# Redesigning a minibinder against an SMI1/KNR4 family protein

The target is an SMI1/KNR4 family protein from Gammaproteobacteria.

Target sequence: MNFEEFSKLIAEKKRSNPIWFQLEGDAPSSKEEIYQLEANIDAQLPDEYRQFVTKFGSGYFAFSAVYSPNPDSNFPLEKTNFNNQGIRKNYIIFSENGSGDHYGFQVSEKKCSSGVFFWDHELEEWHRTEYSNLFAFLASTALNNNE

Starting binder sequence: MSDSLFERVRRFLERRDLDGPFDPDATSPDDFIEAFLRVLDDIEAANGGSNTDTDVARSKLALLRDNAASLSPEDVLDVLLIAIQLIARAKHRR

Modelled complex:
């Protein structure tokens, strides 16, 4: 899913299901906040993550959450990854499901790929998901009140 | 609220390991609100106080309780699902 398709989907859901967006998220991030975050985690985040947080902000997002470049957020990406070093290893954690599981981007040579991986806290393993990028992930997990 | 709407609430609770303290025969928004408030009390006691997630969850449940008669069944469902997300997050953040 590309940014234009995702932006259209958000606009549609805000129109049809405004209650899904009643939780206030963090303000949209600046380029400087993103650069500082990437420097601190020593990795480049996917383009879709940068586009999302610049346009829509971070934190609460419908039925999900997107970890934030803002260290004062309720969902700080940097602190969360620092506190989960044993789990993350070659991944950057960017979201959760509220059940102790995590979602992450795989890192190679200090660059995240766009594909979404899932950490199952019971299996203690990372598995590739069907979500090709952040937008596909959020369309299915945040912008959906079924299953 | 229809049986299918309450079944969706139960599935969300089960996936987040929150279905244990709820009455399996619960059939109204008030039943779920009271159970959620008890779960929030237990979480706050375990954490030694409230946090952002428990504060927001209480606020949403209070608004639902005060306005349920004026909301559509779909709107009631969506508020309950948002509260479940907040409670689950508060439970698993230690």
């Amino acid at each position: 899913m590309n940014f234009e398709e995702f932006s259209k989907l958000i606009a549609e859901k805000k129109r049809s299901n405004p209650i899904w967006f009643q939780l206030e998220g963090d303000a949209p991030s600046s380029k400087e906040e993103i650069y500082q975050l990437e420097a601190n985690i020593d990795a480049q985040l996917p383009d879709e993550y940068r586009q999302f947080v610049t346009k829509f902000g971070s934190g609460y997002f419908a039925f999900s959450a997107v970890y934030s470049p803002n260290p004062d957020s309720n969902f700080p990406l940097e602190k969360t990854n620092f506190n989960n070093q044993g789990i993350r290893k070659n991944y950057i954690i960017f979201s959760e499901n509220g059940s102790g599981d995590h979602y992450g981007f795989q890192v190679s040579e200090k660059k995240c790929s766009s594909g979404v991986f899932f950490w199952d806290h019971e299996l203690e393993e990372w598995h590739r998901t069907e979500y090709s990028n952040l937008f596909a992930f959020l369309a299915s997990t945040a912008l959906n009140n079924n299953e | 609220m229809s049986d299918s709407l309450f079944e969706r609430v139960r599935r969300f609770l089960e996936r987040r390991d929150l279905d244990g303290p709820f009455d399996p025969d619960a059939t109204s928004p008030d039943d779920f609100i009271e159970a959620f408030l008890r779960v929030l009390d237990d979480i706050e006691a375990a954490n030694g106080g409230s946090n952002t997630d428990t504060d927001v969850a209480r606020s949403k449940l209070a608004l639902l309780r005060d306005n349920a008669a004026s909301l559509s069944p779909e709107d009631v469902l969506d508020v309950l699902l948002i509260a479940i997300q907040l409670i689950a997050r508060a439970k698993h953040r230690r």

All structures and binding effects described here are computed predictions, not measurements.

## 1. R16M + D75N

Introducing R16M + D75N into the binder lowers its predicted affinity for the target. In binder helix 1, Arg16 only grazes the target's Asn97 and Ser99, whereas methionine rests against target Gly98. In helix 4, Asn75 meets target Ile19 just as aspartate does. Both replacements remove a charge, but the contacts do not explain the decline. The starting design remains the incumbent, the best so far.

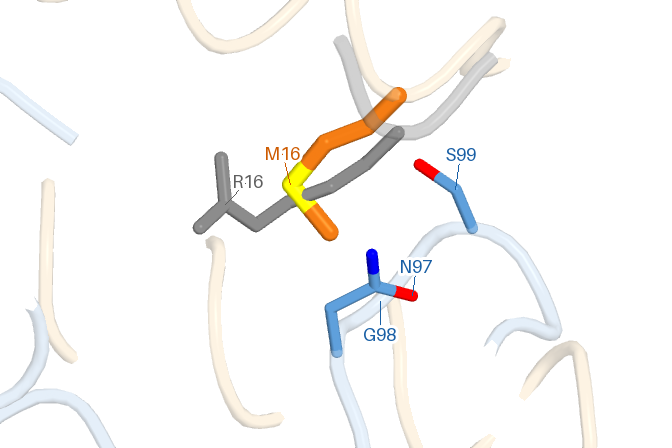
R16M beside target Asn97, Gly98 and Ser99, with the old side chain gray, the new one orange and target residues blue. Dashes in these pictures mark polar contacts in a single prediction; the text goes by what most predictions agree on, which may be fewer bonds.

## 2. R8E + R89K

Our model suggests that R8E + R89K severely hinders recognition of the target. The incumbent's Arg8, in helix 1, hydrogen-bonds to the backbone of target Asn145. Its Arg89, in helix 4, lies against target Phe75 and forms a salt bridge with target Glu96. The variant reverses one charge and shortens the other side chain. It cannot be placed reliably on the target, and either replacement could be responsible.

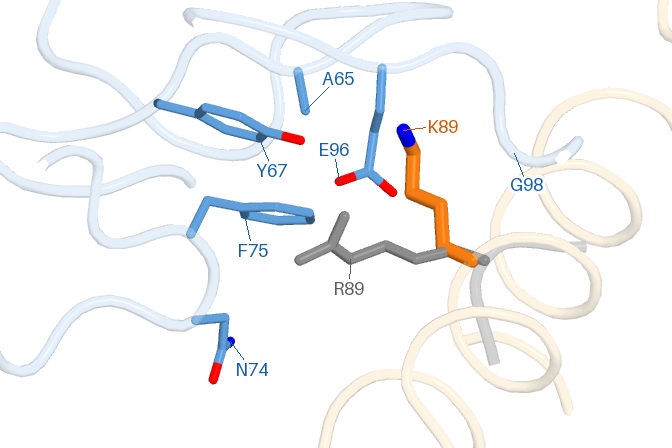
R89K with nearby target residues, including Asn74, Phe75 and Glu96.

## 3. R89N + R93Y

The binder with R89N + R93Y should bind less avidly than the incumbent. Short, neutral Asn89 scarcely reaches target Phe75 and Glu96, and the salt bridge disappears. In the loop after helix 4, Tyr93 gives up arginine's hydrogen bond to the backbone of target Asn74 and finds no lasting partner. Both losses plausibly contribute.

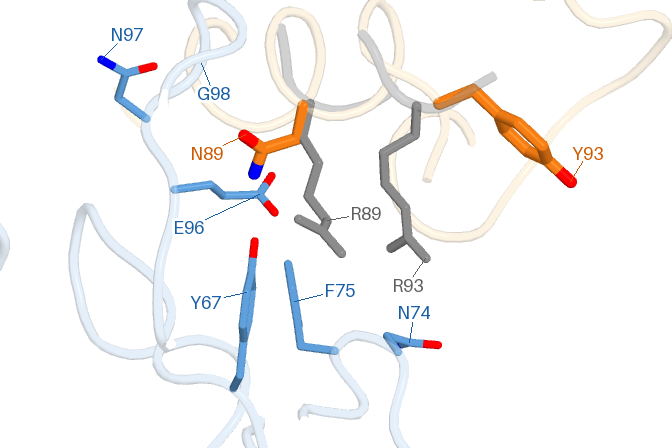
R89N + R93Y near target Asn74, Phe75 and Glu96.

## 4. F12L + H92R

Per the model, binding after F12L + H92R falls below that of the incumbent. In helix 1, Leu12 touches target Glu147 in place of Asn145. In helix 4, Arg92 extends across target Gly98, Ser99 and Gly100 but lacks histidine's hydrogen bond to the Gly98 backbone. Binder Asp78 also loses its packing against target Ile19. The longer reach apparently fails to offset these losses.

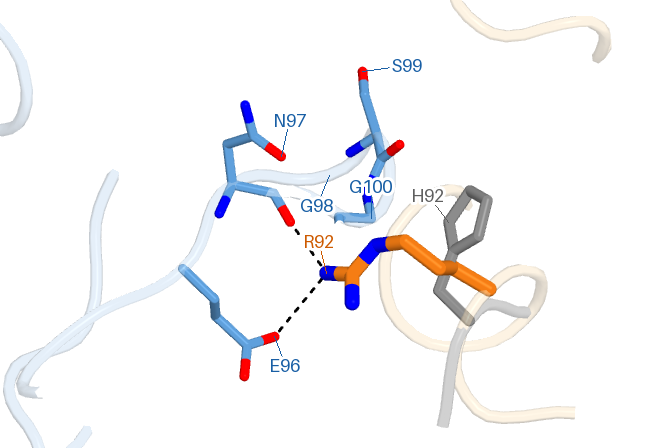
H92R alongside the target segment from Glu96 to Gly100.

## 5. D78F + A88Q

In the prediction, D78F + A88Q renders the binder far less sticky toward the target, leaving no dependable binding arrangement. In the incumbent's helix 4, Asp78 sits against target Ile19 and Trp20 and hydrogen-bonds to target Trp20 and Asn145, while Ala88 rests on target Gly98. A phenylalanine side chain cannot make those bonds, and glutamine may be too large for alanine's space.

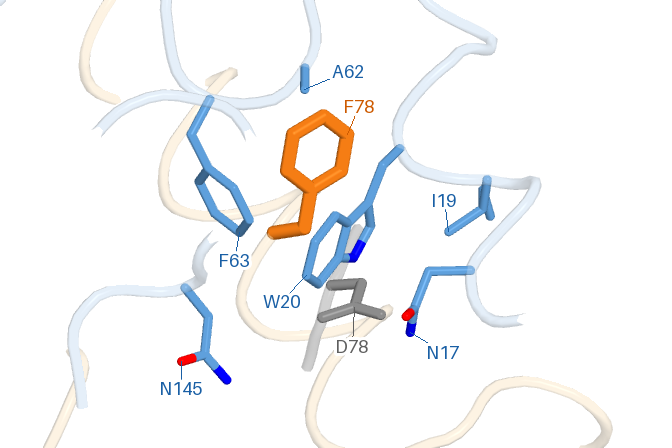
D78F among target Ile19, Trp20, Phe63 and Asn145.

## 6. D75E + L86F

The model says D75E + L86F weakens the interface. Both helix 4 side chains grow but keep their partners: Glu75 touches target Ile19, and Phe86 touches target Leu23 and Tyr60. The backbone of binder Arg16 even gains a hydrogen bond to target Ser99. The added bulk may fit less well, though the contacts show no clear cause.

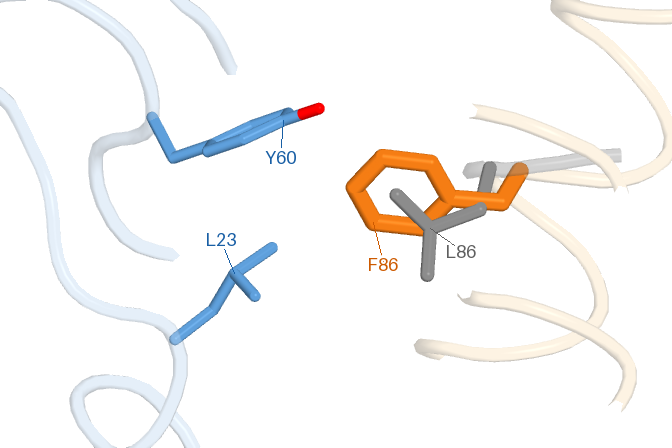
L86F next to target Leu23 and Tyr60.

## 7. K60L + I82A

Introducing K60L + I82A sharply lowers predicted affinity, and the model finds no convincing complex. The incumbent's Lys60, in helix 3, hydrogen-bonds to target Gln22, which a leucine side chain cannot do. Its Ile82, in helix 4, nestles among target Ile19, Leu23 and Phe63. Alanine probably leaves this hydrophobic patch underfilled, but the two effects cannot be separated.

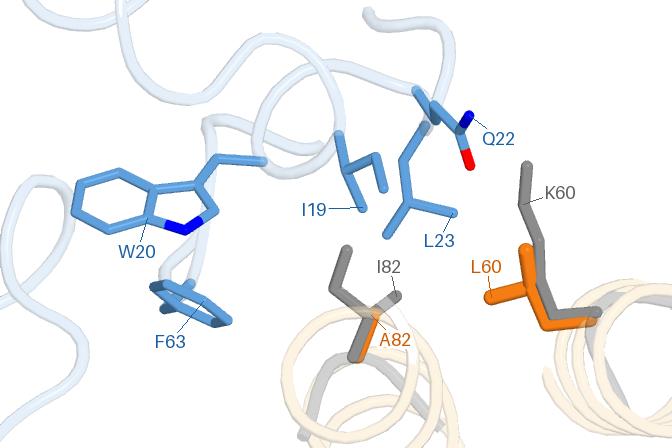
K60L + I82A laid onto the incumbent's pose, with target Ile19, Gln22, Leu23 and Phe63.

## 8. R15E + R93F

Our model suggests that R15E + R93F has little effect on recognition. In helix 1, Glu15 exchanges arginine's contacts with target Glu147 for hydrogen bonds to target Asn146 and, through its own backbone, Ser99. In the binder's closing loop, Phe93 loses the bond to target Asn74 but lies against target Glu96, Asn97 and Gly100 through His102. Gains and losses seem to balance, and the incumbent stays.

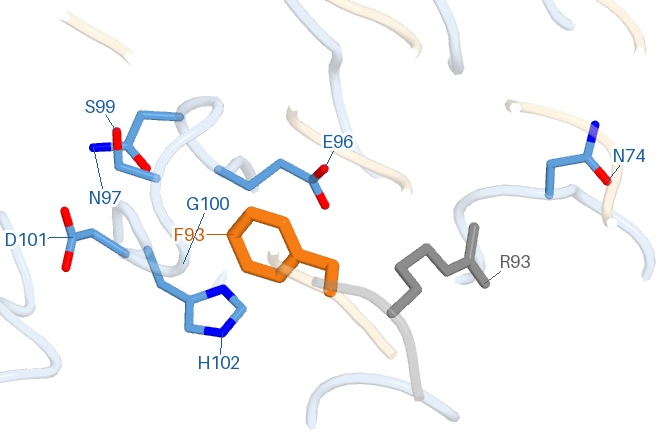
R93F with target Asn74, Glu96, Asn97, Asp101 and His102.

## 9. R15S + R89K

The binder with R15S + R89K should bind much less avidly than the incumbent, and its position on the target is uncertain. Serine is probably too short to reproduce binder Arg15's contacts with target Glu147. Lys89 again accompanies a large loss, suggesting that positive charge alone cannot stand in for arginine. Still, it is never tested alone, and the variant with neutral Asn89 suffers less.

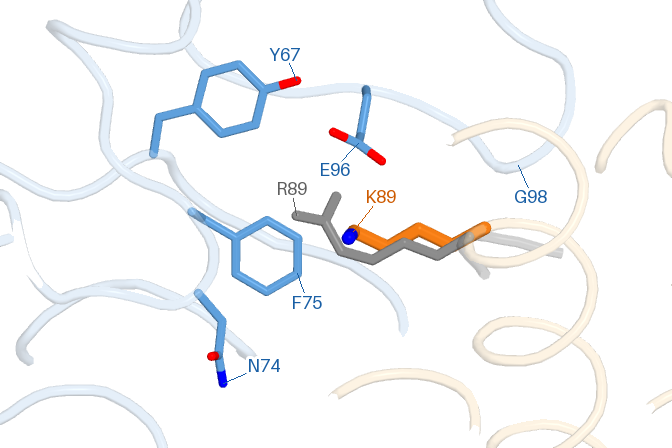
R89K near target Tyr67, Phe75 and Glu96.

## 10. R8Y + L81Q

Per the model, binding after R8Y + L81Q drops steeply, with no trustworthy complex to inspect. Tyrosine may not reproduce binder Arg8's hydrogen bond to the backbone of target Asn145. In helix 4, glutamine puts a polar amide where Leu81 meets the aromatic target residue Phe63. Either change could disrupt binding.

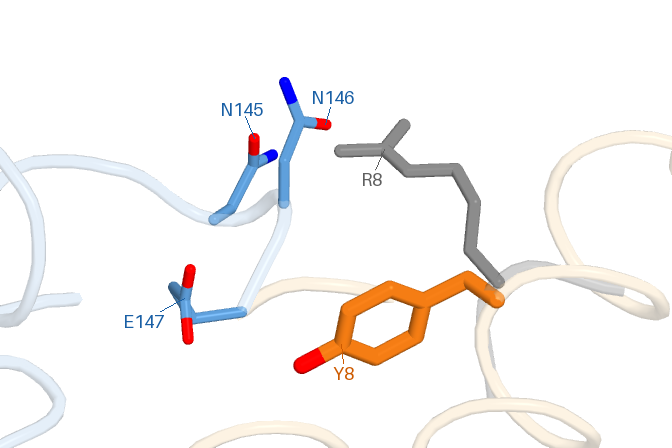
R8Y beside target Asn145, Asn146 and Glu147.

## 11. A26V + I82L

As modelled, A26V + I82L renders the binder stickier toward the target. Position 26, in a binder loop, has no persistent target contact before or after. Leu82 keeps isoleucine's target partners, Ile19, Leu23 and Phe63, while packing against target Phe75 passes from binder Arg89 to Arg93. Leucine's different branching may suit the hydrophobic patch better, although Val26 could act indirectly. This variant becomes the incumbent, carrying both replacements forward.

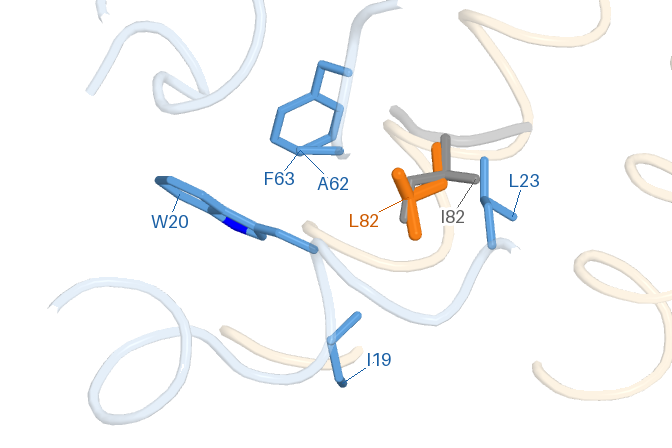
I82L among target Ile19, Trp20, Leu23 and Phe63.

## 12. V56A + L77T

The model says V56A + L77T greatly weakens the interface. The incumbent's Val56, in helix 3, merely brushes target Leu23 and Tyr60, as its Leu77, in helix 4, does target Glu147. Neither replacement stays in contact. Despite some gains elsewhere, binder Phe12 leaves target Phe63 and Asn145, and binder Arg16 loses its bond to the backbone of target Thr141. The original side chains may help hold the binder's helices in position.

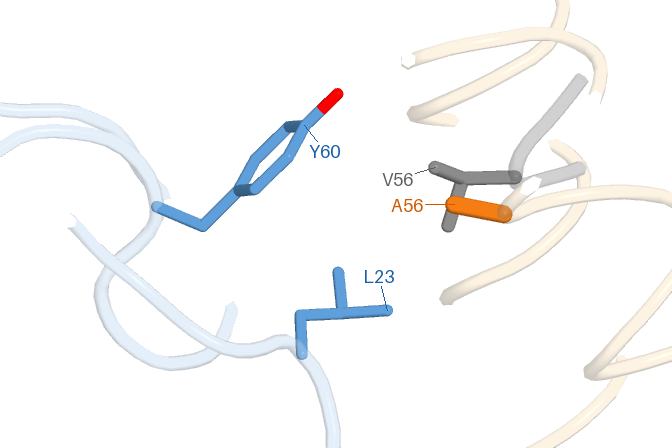
V56A near target Leu23 and Tyr60.

## 13. R8M + L82N

Introducing R8M + L82N greatly lowers expected affinity, and no reliable bound structure emerges. In the current incumbent, Arg8 forms a salt bridge with target Glu147, which neutral methionine cannot keep. Asn82 offers a polar amide where leucine meets target Ile19, Leu23 and Phe63. Burying it there without hydrogen-bond partners would probably be costly.

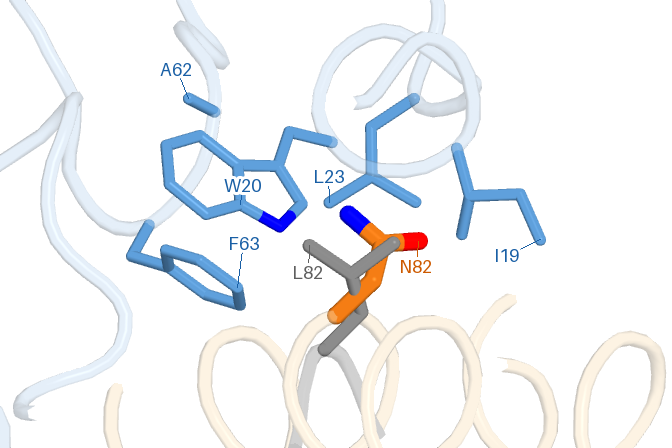
L82N laid onto the incumbent's pose, with target Ile19, Leu23 and Phe63.

## 14. V79I + Q85L

Our model suggests that V79I + Q85L enhances recognition of the target. In helix 4, the slightly larger Ile79 keeps valine's contact with target Ile19. Binder Gln85 only skims target Phe63, Asn97 and Gly98, whereas leucine settles against Phe63. Binder helix 1 also gains: Arg11 and Arg16 hydrogen-bond to the target backbone at Asn146 and Phe63, respectively, and Phe12 meets that same asparagine. Fuller hydrophobic packing is a likely reason, though neither replacement can be credited alone. Both pass into the new incumbent.

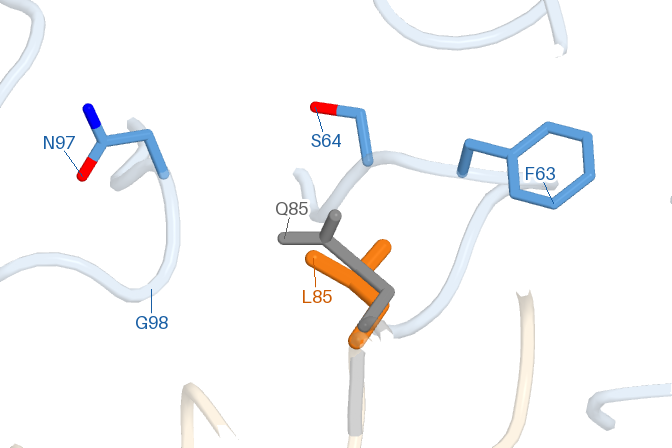
Q85L with target Phe63, Ser64, Asn97 and Gly98.

## 15. L85A + A88R

The binder with L85A + A88R should bind far less avidly than the incumbent. Ala85 hardly reaches target Phe63, while Arg88 keeps contact with target Gly98 and adds a hydrogen bond to Ser99. Other contacts rearrange, and binder Phe12 and Arg16 lose those they have just gained. The new polar bond seems insufficient to offset the lost packing, and arginine's bulk may add strain.

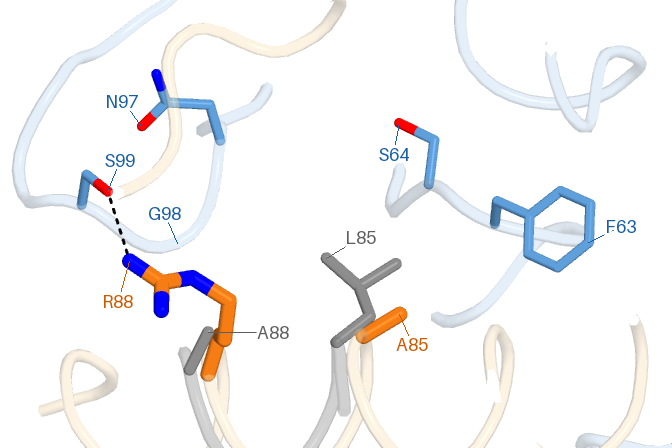
L85A + A88R near target Phe63, Gly98 and Ser99.

## 16. L81S + H92Y

Per the model, binding after L81S + H92Y declines relative to the incumbent. Ser81 still touches target Phe63 and adds a hydrogen bond to target Asn145. Tyr92 stays against target Gly98 and Ser99 but loses Gly100 and the bond to the Gly98 backbone. Binder Arg8 and Arg11 lose their salt bridges with target Glu147, and binder Asp17 approaches the similarly charged target Glu122. These changes probably outweigh the new contacts.

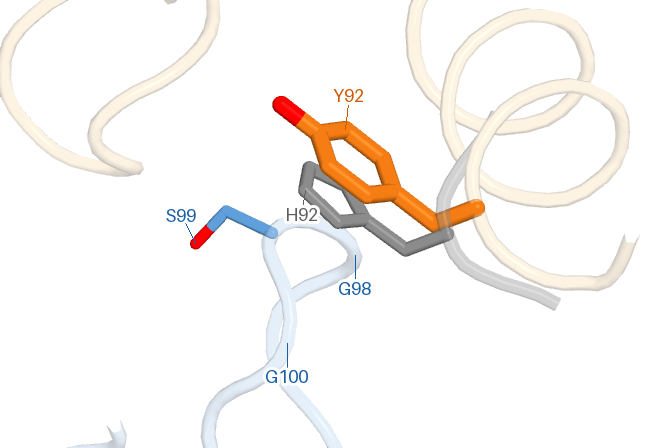
H92Y beside target Gly98, Ser99 and Gly100.

## The resulting design

The best design overall is variant 14, which carries A26V + V79I + I82L + Q85L. It is predicted to bind far better than the starting design, with a confidently modelled interface.

Final binder sequence: MSDSLFERVRRFLERRDLDGPFDPDVTSPDDFIEAFLRVLDDIEAANGGSNTDTDVARSKLALLRDNAASLSPEDVLDILLLAILLIARAKHRR

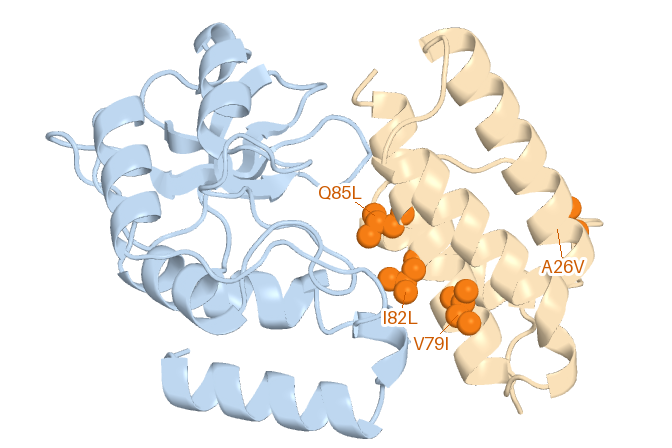
The whole final complex, with the target pale blue, the binder pale orange and side chains that differ from the start as orange spheres.

## What this target wants from a binder

Because replacements come in pairs, preferences at single positions are inferences. The predictions favor medium-sized aliphatic side chains on binder helix 4, covering target Ile19, Leu23, Tyr60 and Phe63: isoleucine at 79 and leucine at 81, 82, 85 and 86. Variants that cut these back to alanine, make them polar or put phenylalanine at 86 fare worse.

Around this patch, the predictions favor keeping the binder's polar contacts: Asp78 to target Trp20 and Asn145, Lys60 to target Gln22, and His92 to the backbone of target Gly98. Arginine is preferred at binder position 89, beside target Phe75, and at 8, facing the acidic target Glu147. Binder positions 15 and 93 appear more forgiving, accepting glutamate and phenylalanine together.

The predictions also favor keeping binder Ala88 small opposite target Gly98. They argue against trimming binder Val56 and Leu77 together, even though these residues make little direct contact with the target.